The target is a Rieske domain-containing protein from the Terrabacteria group.

Target sequence: MALQFACKVSDLDAGEATCVTLPDGDGKAIKVAVVRDSDGIFHAIGDTCSHGDVPLSEGDVEDGTIECWGHGAQFDLETGQPTLPATEPVPVYELTLDGDDVLVDVDASK

Starting nanobody sequence: EVQLVESGGGVVQPGGSLRLSCAASGFSISLYATYWYRQAAGIERELIASINVHGPTNYVDSVKGRFTISRDNSENTMYLQMNSLRAEDTGLYYCAAERGRRRGSPHYDEDYWGQGTLVTVSS

This is the structural model for those sequences.
């Protein structure tokens, strides 16, 4: 799959996140957290916390991370790497801005 | 109460067309991303089409160019126009609605799902 429309840039202020569901190349539904960090930079990661199946898009955005509300694991928005109690990273997807469009490729993880 | 009700399924020959409807009640589809899924017997449910709240659509490659998702916010109804139907399109078709999450919550909100409408493509 190529880049797909996820949301508008104007949907999110710095420190906000949303969830979007996009099909992958096989028709699998991929839940993506689109996160605008405190510096205003957009990131796309898997929306499912690797520790507790909690949506990361509902978490707190701080200093280049998003914190899962389940047990407080933090995930680096650039790498997907966690803090305890999570031990497994989440996928980080390719994201491109095209004007006011935020586009994501769920088949191209980092 | 919240409901999504699909209709328009039926039996059709290969190459034929069907239009599925998904009527929503208890919420406004204009606030939600909306989706069509299908499930053939013995196969995992497949996300085949979506329409973002802003209007852009996404399709899985197997239906691209043959199926069109649309919605009419004034009728609170979503549609799937299916053309050039094939035997492999046979399955149970579900509509779904999903609202993006913006803030932390201690409770996970459920997305809304219909009960499904059966499409059978057979010669």
């Amino acid at each position: 799959m190529a880049l797909q429309f996820a949301c508008k840039v104007s949907d999110l202020d710095a420190g906000e996140a949303t969830c979007v569901t996009l099909p992958d190349g096989d028709g699998k539904a991929i839940k993506v957290a689109v996160v605008r960090d405190s510096d205003g930079i957009f990131h796309a990661i898997g929306d499912t916390c690797s520790h507790g199946d909690v949506p990361l898009s509902e978490g707190d955005v701080e200093d280049g991370t998003i914190e899962c509300w389940g047990h407080g694991a933090q995930f680096d928005l650039e790498t997907g790497q966690p803090t305890l109690p999570a031990t497994e990273p989440v996928p980080v997807y390719e994201l491109t801005l095209d004007g006011d469009d935020v586009l994501v490729d769920v088949d191209a993880s980092k | 109460e919240v409901q999504l009700v699909e209709s328009g399924g039926g039996v059709v020959q290969p190459g034929g067309s069907l239009r599925l409807s998904c009527a929503a009640s208890g919420f406004s589809i204009s606030l939600y991303a909306t989706y069509w899924y299908r499930q053939a017997a013995g196969i995992e449910r497949e996300l085949i089409a979506s329409i973002n709240v802003h209007g852009p659509t996404n399709y899985v490659d197997s239906v691209k160019g043959r199926f069109t998702i649309s919605r009419d916010n004034s009728e609170n109804t979503m549609y799937l126009q299916m053309n050039s139907l094939r035997a492999e399109d046979t399955g149970l078709y579900y509509c779904a609605a999903e609202r993006g999450r913006r803030r932390g919550s201690p409770h996970y909100d459920e997305d809304y799902w219909g009960q499904g409408t059966l499409v059978t493509v057979s010669s």

Every structure described here, and every gain, loss or unchanged result, is computed rather than measured.

The first round tries N58D+R103N+P106R (numbering runs sequentially along each chain). In the starting binder, CDR2 Asn58 rests against target Gln4 and Pro23, CDR3 Arg103 grazes target Ser57 and Glu58, and Pro106 has no stable partner. The combination is predicted to be severely damaging, and no reliable binding pose emerges. Putting a charge at the packed position 58 is a plausible cause, though the swaps cannot be separated.

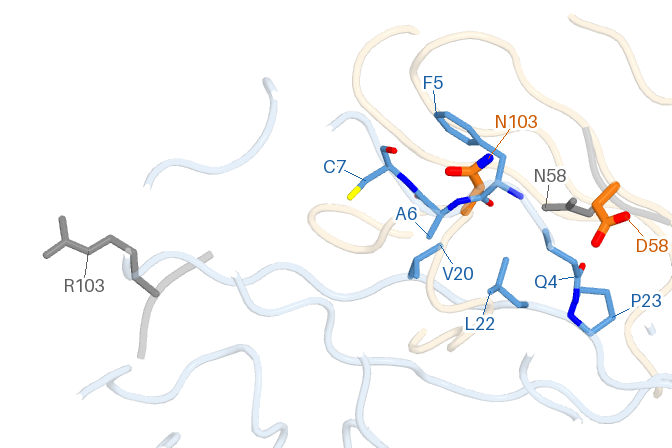
R103N and N58D overlaid on the earlier pose, with old side chains gray, new ones orange and target residues, including Gln4, Phe5 and Pro23, blue. Throughout, dashed lines are the polar contacts of just the one model drawn; the text goes by what most predictions agree on, which may be fewer bonds.

Round two, Y59L, changes a CDR2 tyrosine that only brushes target Met1. The swap is predicted to be damaging. Leu59 makes no lasting contact, and neighbouring binder Val60 moves from target Gly27 to Pro23. The aromatic ring may matter more for positioning this stretch of the binder than for touching the target.

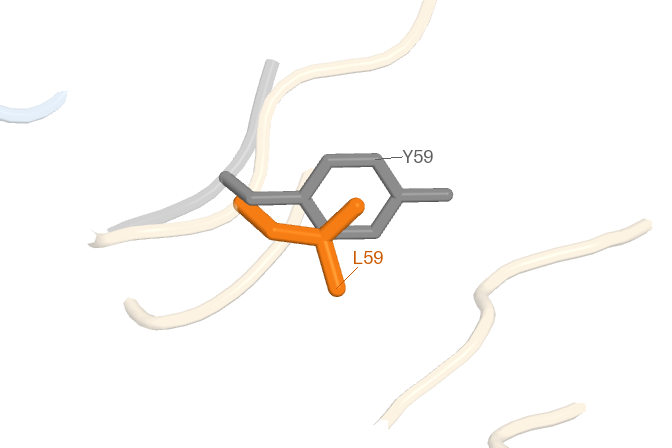
Y59L, with no target residue near enough to draw.

Next comes Y35D in CDR1, where the tyrosine lies against target Thr21. Heavy damage is predicted, and the complex can no longer be modelled with confidence. A short, charged aspartate probably cannot cover the surface that the ring does, and is costly to shield from water.

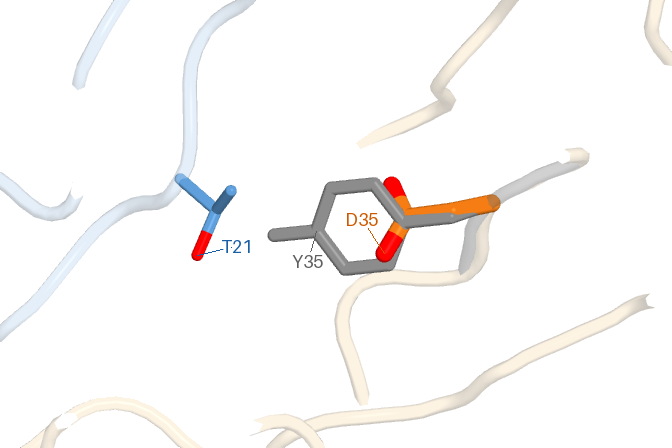
Y35D overlaid on the earlier pose, beside target Thr21.

Round four makes three CDR3 swaps, G104R+S105R+Y108R. Binder Gly104 and Ser105 have no regular contacts, while Tyr108 skims target Glu58. The set is predicted to be tolerated, without benefit, and is not kept. Arg105 forms a salt bridge with target Asp60, Arg104 just reaches target Glu58, and Arg108 finds no partner. An exposed ion pair may gain little over leaving both charges in water.

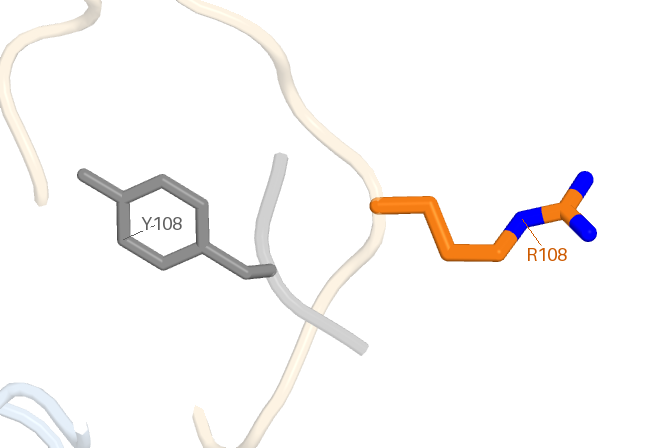
Y108R, with the old binder overlaid on the new pose and no target residue within drawing range.

H54Y+S105M+Y108K combines swaps at two of those loosely engaged positions with one at CDR2 His54, which sits against target Phe5, Lys8 and Asp11 and hydrogen-bonds to that aspartate. This round is predicted to be strongly damaging and yields no dependable pose. Tyrosine may be too long to reproduce the histidine's fit, although the CDR3 swaps could contribute.

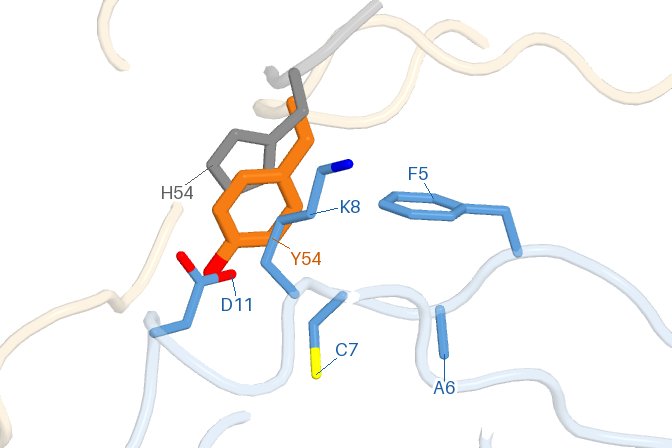
H54Y overlaid on the earlier pose, near target Phe5, Lys8 and Asp11.

Round six is P56G+N58Y+Y108F. Binder Pro56, in CDR2, leans on target Phe5, Asn58 meets target Gln4 and Pro23, and Tyr108 has its faint contact with target Glu58. Together the swaps are predicted to be very damaging, leaving the binder's placement uncertain. Glycine could loosen the loop and tyrosine could crowd position 58, but neither effect is isolated.

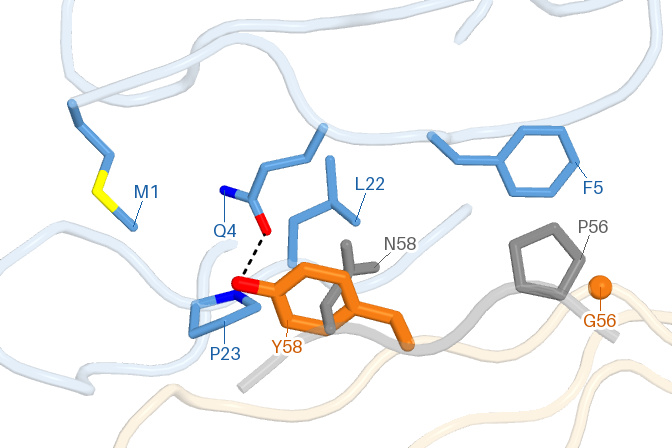
N58Y and P56G, with target residues including Gln4, Phe5 and Pro23.

P106S alters only a CDR3 proline that has no consistent contact with the target. It is predicted to be tolerated, and the start remains the running best. Ser106 is equally unengaged, while binder Arg101 gains a hydrogen bond to the backbone of target Ala17. The loop does not appear to need proline's rigidity here.

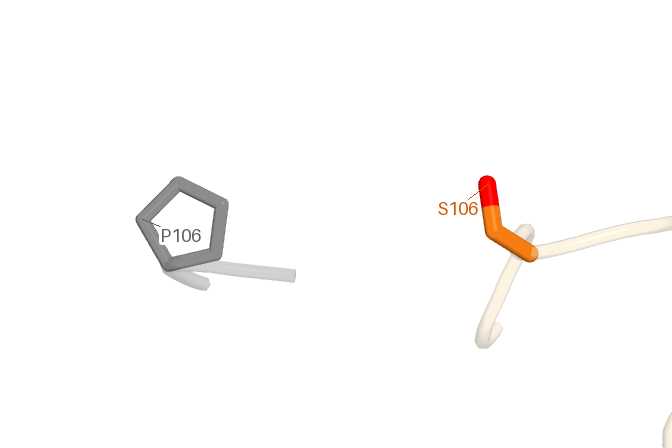
P106S, with the old binder overlaid on the new pose and no target residue close enough to show.

Round eight tests G100D+R101G+R103W in CDR3. Binder Gly100 lightly touches target Thr18 and Cys19, Arg101 lies against target Pro55 and forms a salt bridge with Glu58, and Arg103 grazes target Ser57 and Glu58. The predicted effect is neutral, so the swaps are dropped. Gly101 and Trp103 hold no contacts, but Asp100 hydrogen-bonds to target Thr18 and binder Arg102 pairs with target Asp11. These gains may offset the lost bridge.

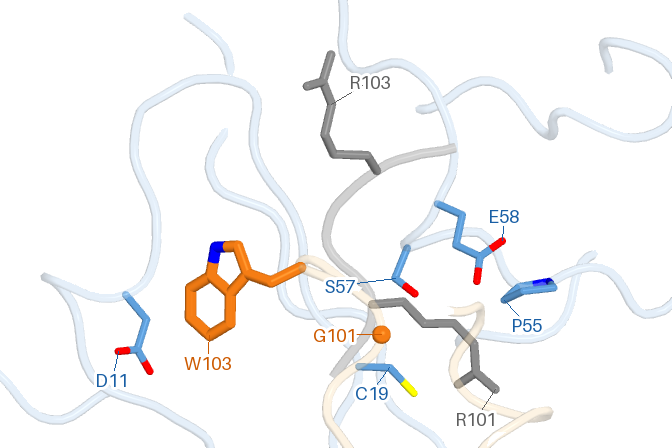
R101G and R103W, with target residues including Asp11, Pro55 and Glu58.

N58M replaces just the binder asparagine next to target Gln4 and Pro23. It is predicted to be severely damaging, with no trustworthy pose. This single swap shows that position 58 is sensitive in its own right. Aspartate and tyrosine also appear there in poor combinations, which suggests a preference for a compact, uncharged, polar side chain.

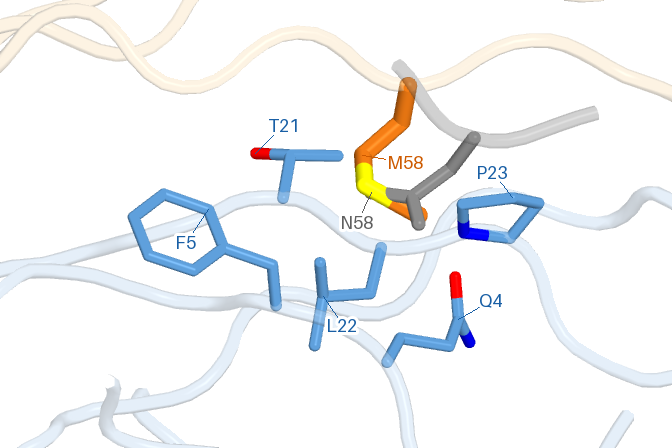
N58M among target Gln4, Phe5, Thr21, Leu22 and Pro23.

Round ten, G100F, puts a ring on the CDR3 glycine that hardly reaches target Thr18 and Cys19. The swap is predicted to be advantageous, and the variant becomes the running best. Phe100 settles against target Asp11 and Thr18, probably covering surface that glycine leaves open. Replacing glycine may also steady the loop.

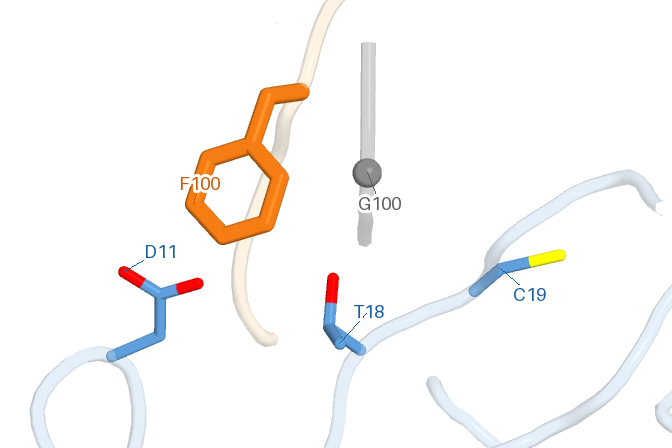
G100F beside target Asp11, Thr18 and Cys19.

On that background, N52L changes a CDR2 asparagine that touches target Phe5 and hydrogen-bonds to the backbone of target Ala6. The prediction is that this is damaging. Leu52 contacts target Phe5 and Val20 but cannot make the hydrogen bond, and binder His54 loses its packing against target Asp11. The added hydrophobic contact seemingly does not repay those losses.

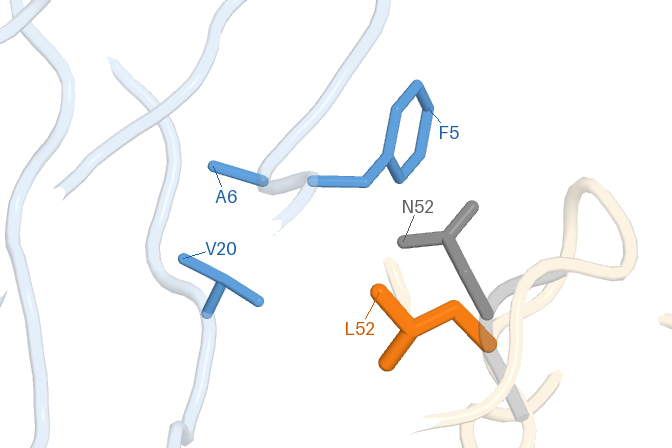
N52L beside target Phe5, Ala6 and Val20.

Round twelve is Y35G+E98T+R103I. Binder Tyr35 covers target Thr21, and CDR3 Glu98 both hydrogen-bonds to that threonine and forms a salt bridge with target Lys31. In the running best, binder Arg103 pairs with target Asp60. The trio is predicted to be highly damaging, and no convincing pose remains. Removing a ring and both charges at once likely strips away too much, though each swap's share is unknown.

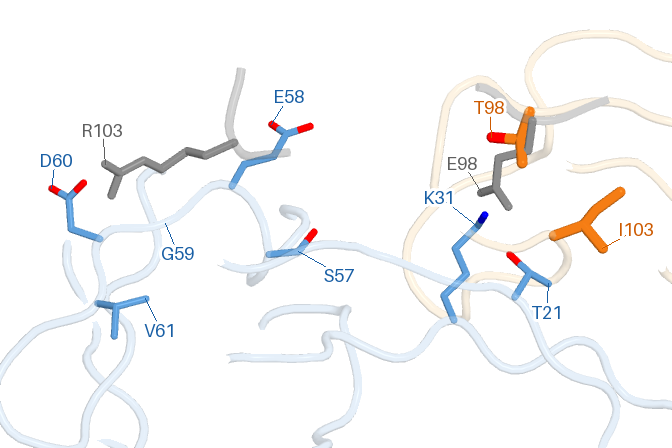
R103I and E98T overlaid on the earlier pose, with target residues including Thr21, Lys31 and Asp60.

P56E exchanges the CDR2 proline resting on target Phe5 for an acid. It is predicted to be advantageous and joins G100F in the running best. Glu56 keeps the Phe5 contact and forms a salt bridge with target Lys8, which plausibly outweighs the like charge of nearby target Asp101. The surroundings shift too. Binder Asn52 and His54 leave target Phe5 as Asn58 moves onto it, and Asn52 loses its bond to target Ala6. Binder Phe100 reaches target Cys7, and Arg102 pairs with target Asp11.

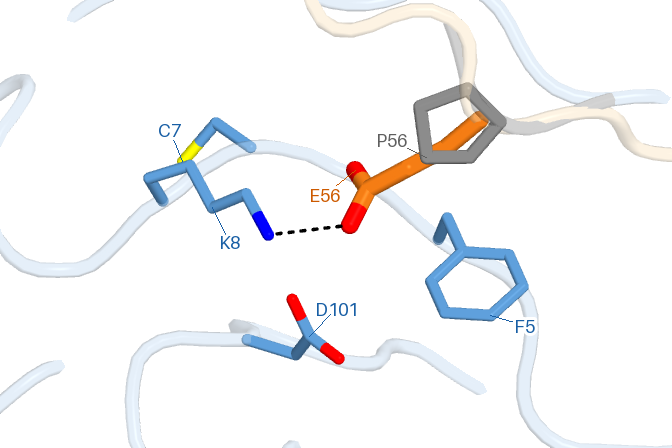
P56E with target Phe5, Cys7, Lys8 and Asp101.

Round fourteen, H54N, shortens the binder histidine that now sits against target Lys8 and Asp11 and hydrogen-bonds to the latter. The swap is predicted to be strongly damaging. Asn54 retains the hydrogen bond and the Lys8 contact but no longer packs against Asp11. Binder Phe100 leaves target Cys7, and Arg102 trades its salt bridge with target Asp11 for a bond to that residue's backbone. New bonds from binder Arg103 to the backbones of target Ala17 and Gly59 do not compensate. Histidine's shape therefore seems to matter beyond its hydrogen bonding.

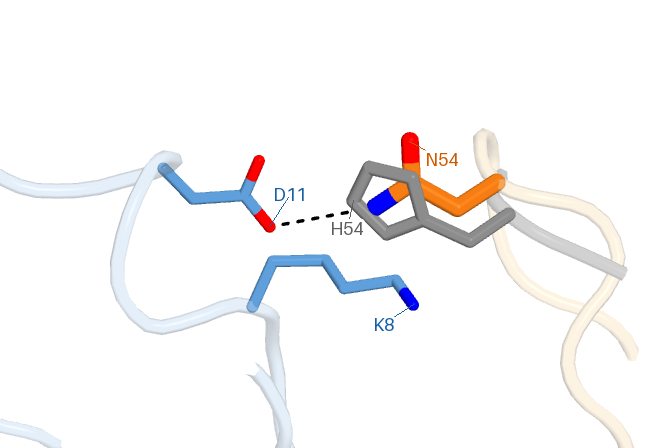
H54N beside target Lys8 and Asp11.

E56V+R101N+R102Y alters binder Glu56, paired with target Lys8; Arg101, whose backbone now bonds to target Thr18; and Arg102, paired with target Asp11. Severe damage is predicted. Val56 still touches target Phe5, Asn101 keeps the backbone bond and Tyr102 lies against target Asp11, but both salt bridges vanish and binder Asn58 comes off Phe5. Lost charge pairing is the likeliest explanation, though neither bridge is tested alone.

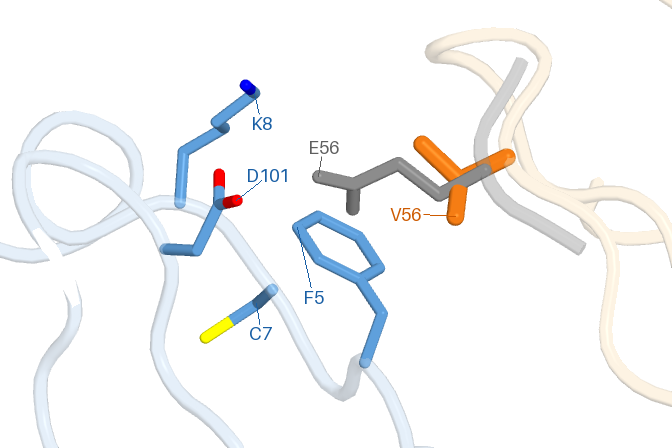
E56V with target Phe5, Cys7, Lys8 and Asp101.

Round sixteen tries A33N+T34L+D111E. CDR1 Ala33 and Thr34 have no persistent target contact, while CDR3 Asp111 forms a salt bridge with target Lys31. The combination is predicted to be advantageous and is carried forward. Asn33 brushes target Val20, Leu34 stays unengaged, Glu111 preserves the bridge, and binder Tyr35 gains a hydrogen bond to the backbone of target Thr21. A small adjustment of CDR1 or the longer reach of glutamate could be responsible.

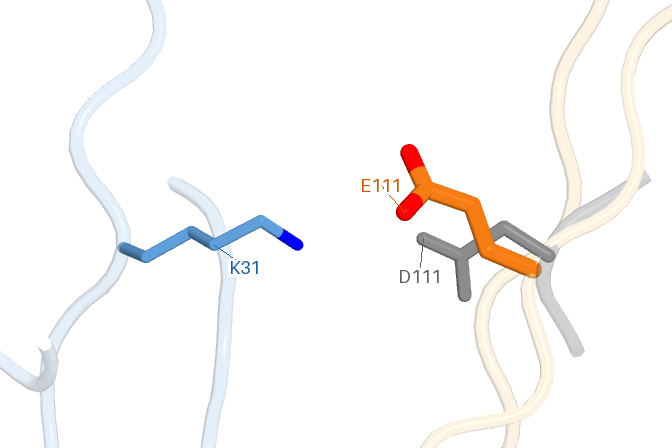
D111E beside target Lys31.

The best design overall carries A33N+T34L+P56E+G100F+D111E. It is predicted to be far better than the start, and its interface is modelled with confidence.

Final sequence: EVQLVESGGGVVQPGGSLRLSCAASGFSISLYNLYWYRQAAGIERELIASINVHGETNYVDSVKGRFTISRDNSENTMYLQMNSLRAEDTGLYYCAAERFRRRGSPHYDEEYWGQGTLVTVSS

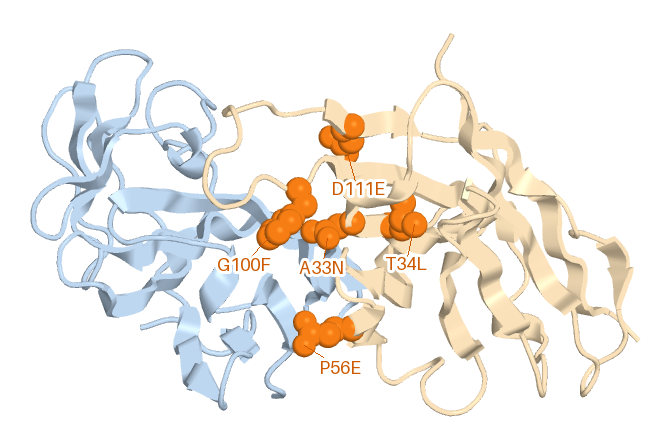
The whole final complex, with the target pale blue, the binder pale orange and side chains that differ from the start as orange spheres.

For this target, the predictions favor a closely fitted CDR2 along the stretch from target Gln4 to Asp11. That means histidine at binder position 54 against target Lys8 and Asp11, glutamate at 56 to touch target Phe5 and pair with Lys8, and asparagine at 58, which in the final model hydrogen-bonds to the Phe5 backbone. In CDR3 they favor an aromatic ring at 100, lying over target Cys7, Asp11, Thr18 and Val20, and probably arginine at 102 facing Asp11.

Around target Thr21 and Lys31, the preferred arrangement is binder Tyr35 with acids at 98 and 111, although those acids are varied only in combinations. Binder framework residues Tyr37, Glu46, Leu47 and Val60 cover target Leu22, Pro23, Gly27 and Ala29, and no alternatives to them are tested.

The predictions argue against shrinking binder Tyr35 or His54, putting methionine at 58 or leucine at 52 or 59, and removing the charges at 56 and 102 together. Positions 104 to 106 and 108 accept some swaps, but adding arginines there brings no predicted gain, even when a new salt bridge forms.